Designing a minibinder for a putative pre-16S rRNA nuclease

How can a small protein grip a surface where acidic, basic and hydrophobic side chains lie close together, many of them on loops? Any polar group it shields from water needs a new partner, and any nonpolar patch needs a side chain of matching shape. A 66-residue minibinder faces this problem on its target, a putative pre-16S rRNA nuclease from Chloroflexota.

Target sequence: MDNLSANFPGKLLGIDHGLKVIGFATCDRIGLIATPLAVHYRTSKREDFAFINTLIEKYEIAALVVGMPPRPPDFEGHSQSDTVRLWGQRLAGAVSIPVYFWDEGLTSVDAEELLRDTDQDVPERIDAHAAAVMLQSFLDALRDSGIDWPEQVTAIEE

Starting binder: SRELLRKIVQYTQEGIDFMEEEDLPTDTSKFKNGDRKFRLDVTLIEAAPEPSEDPIYRIRVTEIPV

Co-folded model of the target and the binder:
């Protein structure tokens, strides 16, 4: 059974967080296909979030999906997942639409391998393509596996 | 030993990334490699004075009781 058509909120924005560059992807209004959209070279959290709000308005985005990198087992401390989690929680406070984490779609290795085969400008397209791969995996999981939407990210103020 | 070194390099970079994202001067983490446990301390010693220069970090790895 395809759950996407009954409860799909509209276009999603997939976000691949990076220290220097943030990659973006979007999908159609009924959640069939994710495509790379843009990259953004980071300057400050405030300016980065302002840029995201321009994308939300321009593309009529209904919800954000932030890719969550894996957390190493037997690790105590600040991993990449902790960095992304705090960033996503702050983002949820800076936008007026729901934010979700998705933790099964990030594989920059796969995106990098695909772009090497196409002979394209790899650095900028890798980040947007990684966002598209992540977003597509989310859409596929909703459609094929029948998972429920994850819980909405709770904003933190600071 | 190759696996231990790989973990030290990975976790140091992840700690530095967190320090830079949050503007923090230090990061401490703990991890296991096999039956052994380690503490990793990263300290920013000198911020980059110019955009073309790299910051200087001190990395200290200590084996600790499991």
């Amino acid at each position: 059974m395809d759950n996407l058509s009954a409860n799909f909120p509209g276009k999603l924005l997939g976000i691949d967080h990076g220290l220097k560059v943030i990659g973006f992807a979007t999908c159609d209004r009924i959640g069939l296909i994710a495509t790379p959209l843009a990259v953004h070279y980071r300057t400050s959290k405030r300016e980065d979030f302002a840029f995201i709000n321009t994308l939300i308005e321009k593309y009529e985005i209904a919800a954000l999906v932030v890719g969550m990198p894996p957390r190493p087992p037997d690790f105590e401390g600040h991993s990449q997942s902790d960095t992304v989690r705090l960033w996503g929680q702050r983002l949820a406070g800076a936008v007026s639409i729901p934010v979700y984490f998705w933790d099964e779609g990030l594989t920059s290795v796969d995106a990098e391998e695909l772009l090497r085969d196409t002979d394209q400008d790899v650095p900028e397209r890798i980040d947007a393509h990684a966002a598209a791969v992540m977003l597509q995996s989310f859409l596929d999981a909703l459609r094929d596996s029948g998972i429920d939407w994850p819980e909405q990210v709770t904003a933190i103020e600071e | 030993s190759r696996e231990l070194l790989r973990k030290i390099v990975q976790y140091t970079q992840e700690g530095i990334d967190f320090m830079e994202e949050e503007d923090l001067p230090t990061d401490t983490s703990k991890f296991k490699n096999g039956d052994r446990k380690f503490r990793l301390d990263v300290t920013l010693i000198e911020a980059a004075p110019e955009p073309s220069e790299d910051p200087i970090y001190r990395i200290r790895v200590t084996e600790i009781p499991v």

All structures and binding effects here come from computation, not from measurement. Each mutant is made from the running best, initially the starting binder, and compared with it. Mutations always refer to the binder.

1. Does D17M impair binding? The binder's D17, on the first helix, only grazes target L19. Result: Yes, predicted binding is severely impaired. The mutant cannot be placed on the target with confidence. Methionine would seem a reasonable neighbour for leucine, so the contacts do not explain the loss.

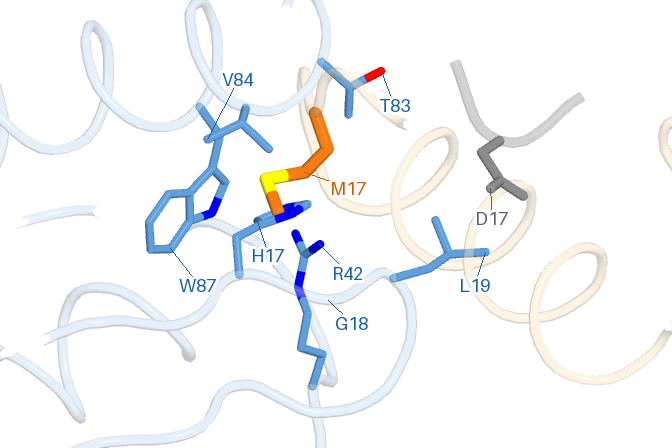
D17M is laid onto the earlier design's pose near target H17, L19 and T83, with the old side chain gray, the new one orange and target residues blue. Only one of the repeated predictions is pictured each time, with dashes for its possible hydrogen bonds; the text goes by what most predictions agree on, which may be fewer bonds.

2. How does F18I+E21K compare with the running best? On the binder's first helix, F18 rests against target H78, T83 and L86, while E21 forms salt bridges with target R42 and K45. Result: It probably underperforms by a wide margin. No reliable binding mode emerges. Losing the aromatic ring and putting a positive charge beside two basic residues could each do harm, and this pair cannot separate them.

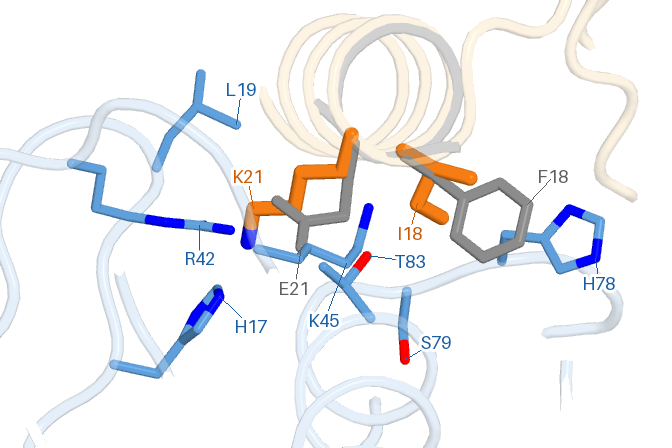
F18I+E21K is overlaid on the earlier pose, with target R42, K45, H78 and T83.

3. Is the S29D mutant a stronger binder than the running best? S29, on the binder's first strand, lies against target F75. Result: No, it is predicted to be far weaker. Its placement is uncertain, but a larger, charged side chain may fit poorly beside the target's F75 ring and acidic E76.

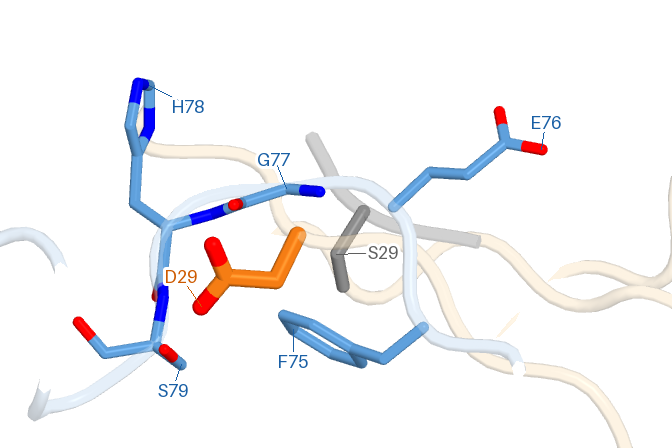
S29D is overlaid on the earlier pose beside the target loop from F75 to S79.

4. What is the verdict on E21R? Besides pairing with target R42 and K45, the binder's E21 makes a backbone hydrogen bond with K45 and touches target T83. Result: Unfavourable; predicted binding drops sharply. No dependable complex is modelled. The likely cause is charge reversal, which turns attraction to a basic patch into repulsion.

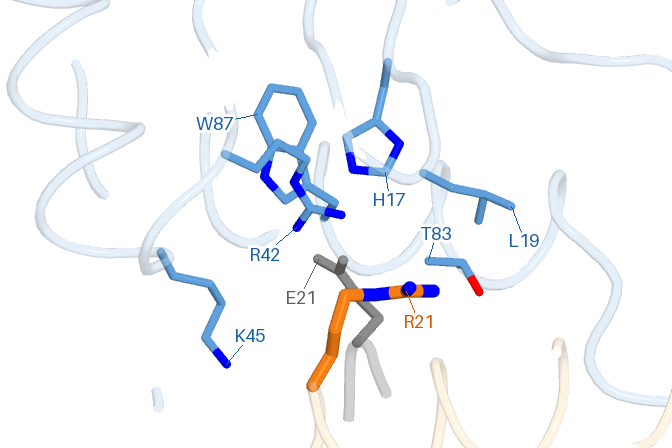
E21R is shown with target R42, K45, T83 and W87.

5. Does E22D impair binding? E22, on the binder's first helix, forms a salt bridge with target R90. Result: Yes, computed binding suffers greatly. The mutant finds no convincing position. Aspartate keeps the charge but is one methylene shorter, so reach probably matters here.

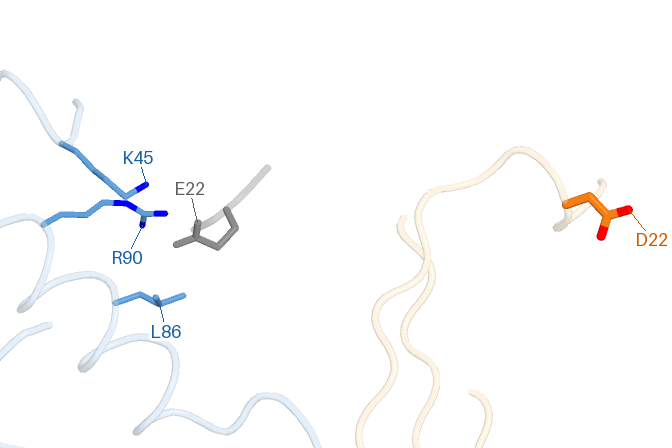
E22D is overlaid on the earlier pose near target K45, L86 and R90.

6. How does K30R+F31N fare against the running best? On the binder's first strand, K30 shares a backbone-to-backbone hydrogen bond with target E76, and F31 brushes target D74 and F75. Result: It probably falls far short. The modelled arrangement is unreliable. Arginine could in principle keep a backbone bond, which casts suspicion on the lost ring, but neither mutation is isolated.

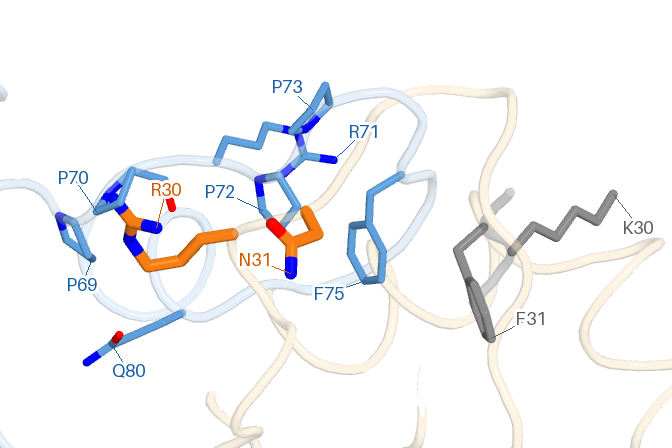
K30R+F31N is overlaid on the earlier pose near target P72, F75 and Q80.

7. Does the F31H mutant bind more strongly than the running best? It changes only the binder ring that lightly touches target D74 and F75. Result: No, it is expected to bind much more weakly. No clear docking position emerges. Histidine is smaller and more polar, so phenylalanine's hydrophobic surface may support either the interface or the binder's own fold.

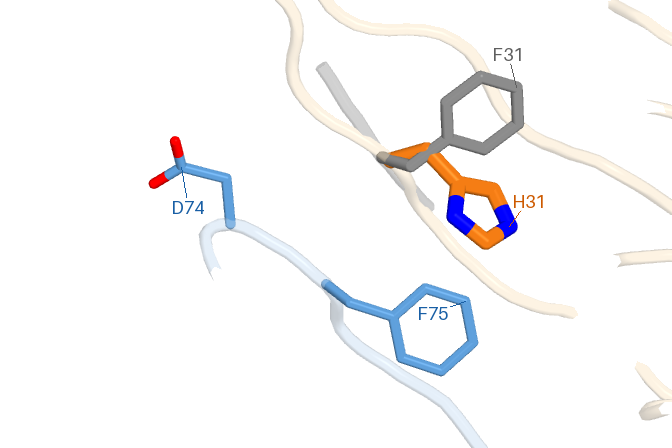
F31H is overlaid on the earlier pose beside target D74 and F75.

8. What verdict does E21S+F31Y earn? The binder's E21 pairs with target R42 and K45, and its F31 skims target D74 and F75. Result: Unfavourable; modelled binding falls steeply. The complex is too uncertain to yield contacts. Serine cannot form salt bridges, and tyrosine adds a hydroxyl to a nonpolar ring; either or both may be responsible.

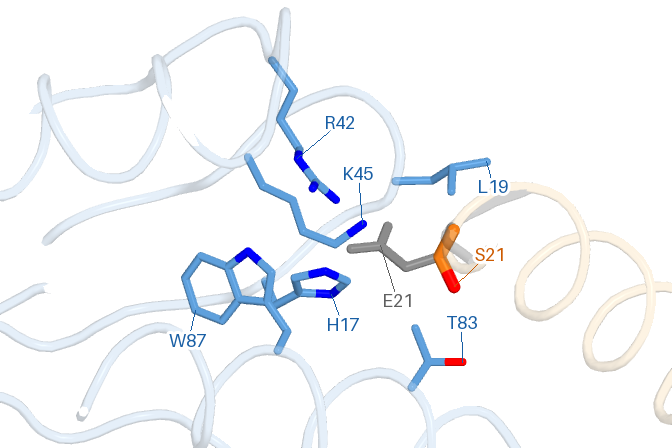
E21S from this double mutant is overlaid on the earlier pose near target R42, K45 and T83.

9. Does K32R impair binding? K32, on the binder's first strand, lies against target D74, and their backbones share a hydrogen bond. Result: No, it improves predicted binding and becomes the running best. R32 keeps both contacts. Its broad guanidinium group may suit the acidic neighbour, but no new contact accounts for the gain.

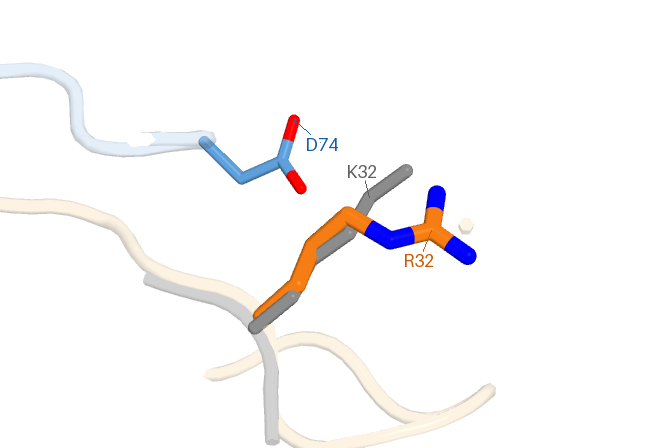
K32R is shown beside target D74.

10. How does E14L compare with the running best, which now carries K32R? E14, on the binder's first helix, touches target S79 and Q80 and hydrogen-bonds to the Q80 backbone. Result: It probably does much worse. It has no trustworthy placement. Leucine's side chain cannot make that hydrogen bond and may leave a target backbone group without a partner.

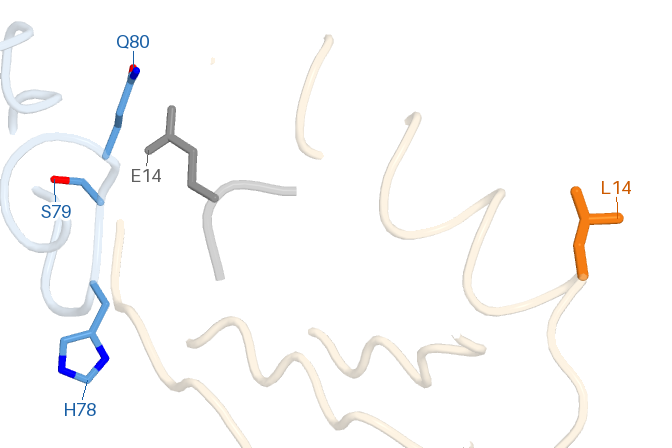
E14L is overlaid on the earlier pose near target H78, S79 and Q80.

11. Does D17M make a stronger binder with R32 present? In the running best, D17 sits against target L19. Result: No, predicted binding is again far weaker. The mutant cannot be positioned reliably, and the contacts still offer no explanation.

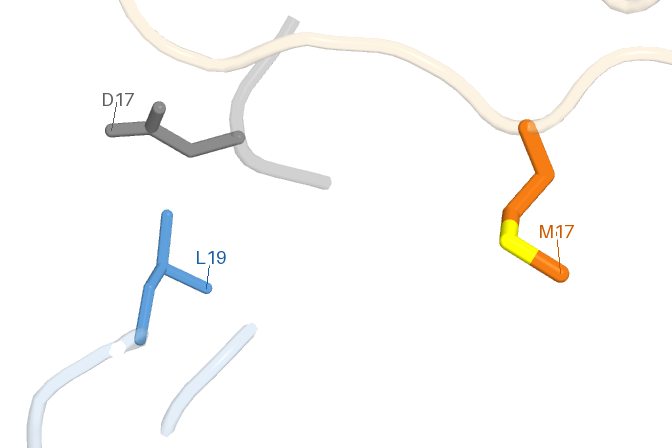
D17M is overlaid on the earlier pose beside target L19.

12. What is the verdict on D17M+S29G? The binder's helix residue D17 contacts target L19, and its strand residue S29 contacts target F75. Result: Favourable; predicted binding goes up, and both mutations join K32R in the running best. M17 reaches across target L19, Q80 and T83, while G29 lightly touches target F75, E76 and G77. Binder E21 gains a hydrogen bond to target H17 and binder D27 settles against target H78, although target E76 loses its packing with binder K30 and its salt bridge with binder K37. Because D17M fares badly without S29G, glycine may let the strand sit in a way that accommodates methionine. S29G is not tested alone, so what methionine adds is unknown.

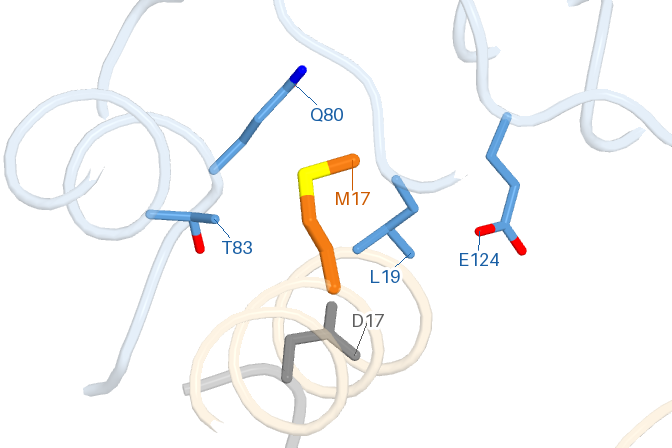
D17M from this double mutant is shown with target L19, Q80 and T83.

13. Does K7N impair binding? In the running best, K7 on the first helix forms a salt bridge with target D74. Result: Yes, the computed loss is large. No credible complex results. Asparagine is shorter and neutral, so the missing charge pair is a likely cause.

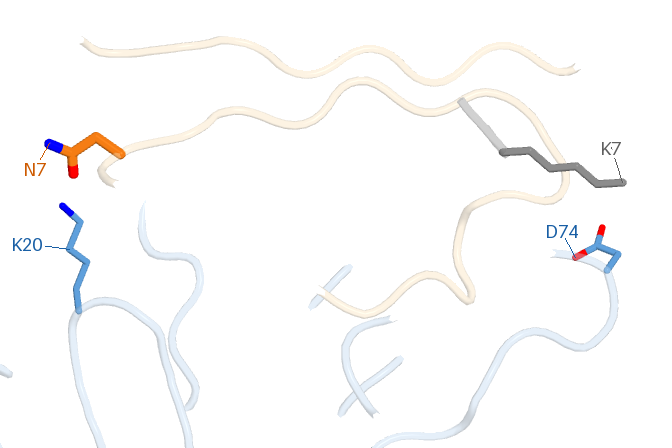
K7N is overlaid on the earlier pose near target K20 and D74.

14. How does F18T+E20D measure up to the running best? On the binder's first helix, F18 lies against target H78 and T83, and E20 against target L19. Result: It probably underperforms badly. Its binding mode is unresolved. Both side chains shrink and both replacements are poorer helix formers, so packing or helix stability may suffer from either.

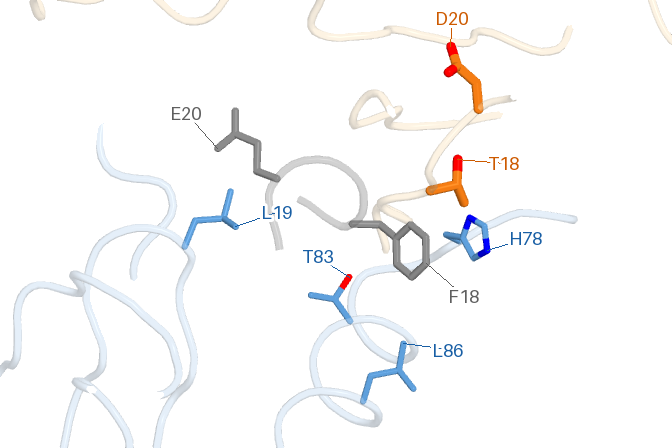
F18T+E20D is overlaid on the earlier pose with target L19, H78, T83 and L86.

15. Is the G15I mutant a stronger binder than the running best? G15, on the binder's first helix, makes only faint contact with target H78. Result: Yes, it is predicted to be stronger, and G15I is carried forward. I15 presses against target F75. Binder F18 adds contact with target D82 and a backbone hydrogen bond with target T83. Binder E21 meets target W87 but gives up its bonds to target H17 and R42, and binder E20 leaves target L19. Isoleucine plausibly fills a hydrophobic gap, and replacing glycine may also steady the helix.

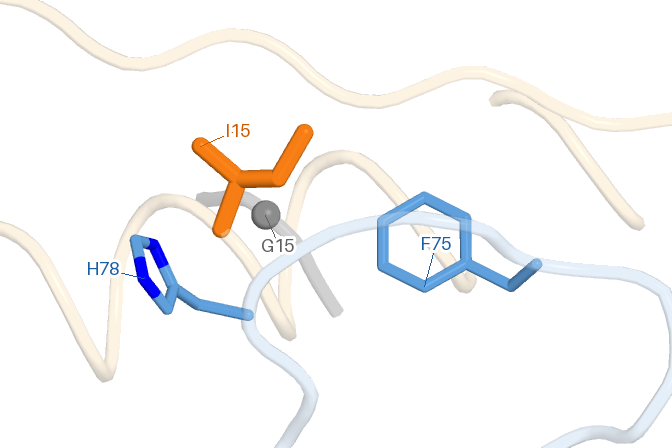
G15I is shown with target F75 and H78.

16. What verdict does the reversion R32K earn? The binder's R32 is hydrogen-bonded to target D74, backbone to backbone. Result: Neutral; predicted binding is about flat, and R32 stays. Lysine keeps the same bond. Arginine's earlier advantage therefore seems to depend on the surrounding design.

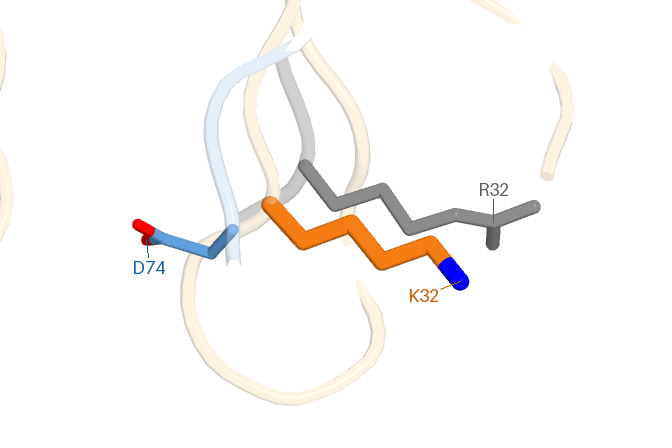
R32K is shown beside target D74.

17. Does T28S impair binding? T28, on the binder's first strand, just reaches target G77. Result: No; predicted binding is left essentially intact, and the running best keeps T28. Serine makes the same slight contact, suggesting that threonine's methyl group matters little. The backbone bond between binder R32 and target D74 disappears without evident cost.

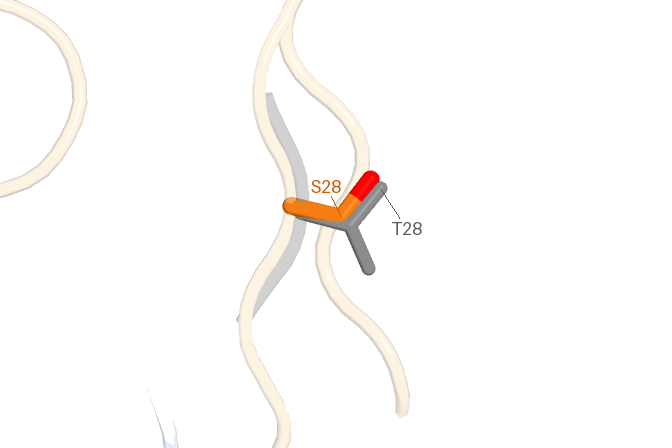
T28S is shown with no target residue close enough to be drawn.

18. How does G29K compare with the running best? The binder's G29 skims target F75, E76 and G77. Result: It probably performs far worse. No secure placement is found. As with aspartate earlier, a larger, charged side chain may crowd the place where the strand passes the target loop.

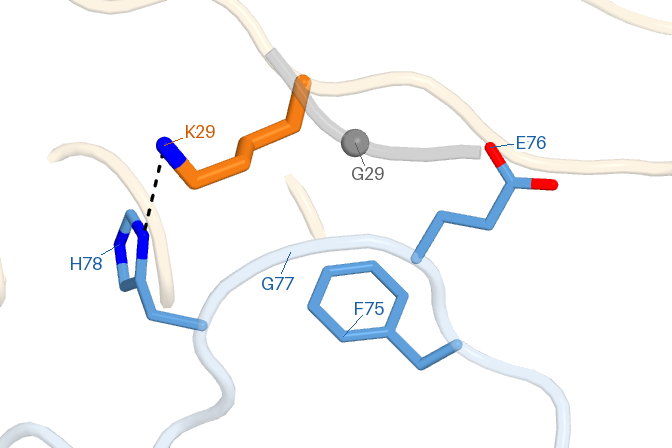
G29K is shown with target F75, E76, G77 and H78.

19. Is the F18L mutant a stronger binder than the running best? The binder's F18 nestles against target H78, D82 and L86 and has a backbone hydrogen bond with target T83. Result: No, it is predicted to be much weaker. L18 keeps that bond and touches target H78 and T83, but misses D82 and L86. Binder E20 regains target L19, and binder E21 regains target H17 and R42 while losing its salt bridge to R90. Packing also lapses between binder Y11 and target D74, and between binder E14 and target Q80. Leucine seems unable to span the surface that the flat ring covers.

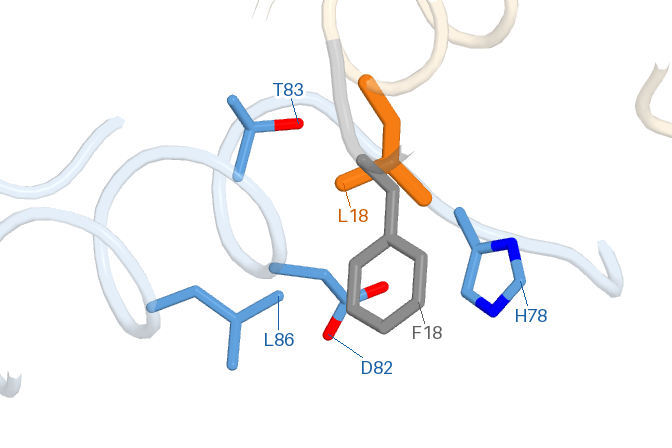
F18L is shown with target H78, D82, T83 and L86.

The best design overall is mutant 15, which carries G15I+D17M+S29G+K32R. It is predicted to bind far better than the starting binder, and its interface is modelled with confidence.

Final sequence: SRELLRKIVQYTQEIIMFMEEEDLPTDTGKFRNGDRKFRLDVTLIEAAPEPSEDPIYRIRVTEIPV

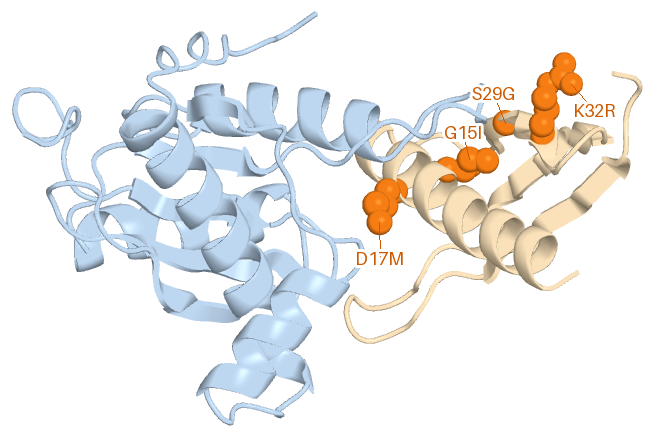
The whole final complex is shown with the target pale blue, the binder pale orange and the side chains that differ from the start as orange spheres.

What does this target want from a binder? The predictions favour a helix that combines nonpolar packing with well-placed charges. Binder Y11 and I15 cover target F75, binder F18 spans target H78, D82 and L86, and binder M17 covers target L19, though methionine is favoured only alongside G29. Around these, the predictions favour a positive residue at binder position 7 for target D74, a hydrogen-bonding side chain at 14 for the target Q80 backbone, and glutamates at 21 and 22 for the basic patch containing target K45 and R90.

Along the binder's first strand, they favour a close approach to the target loop, with glycine at 29, phenylalanine at 31, and backbone bonds from 30 and 32 to target E76 and D74. In the final design, serine serves about as well as threonine at 28, and lysine as well as arginine at 32. Binder D27, K37 and D54 add polar links to target H78, E76 and K20, respectively, though no mutant tests them.

The predictions argue against reversing the binder's charge at 21, shortening the acid at 22, removing the polar partners at 7 and 14, replacing phenylalanine at 18 or 31, and putting a larger, charged residue at 29. They also show that a mutation disfavoured alone can be part of a favoured pair.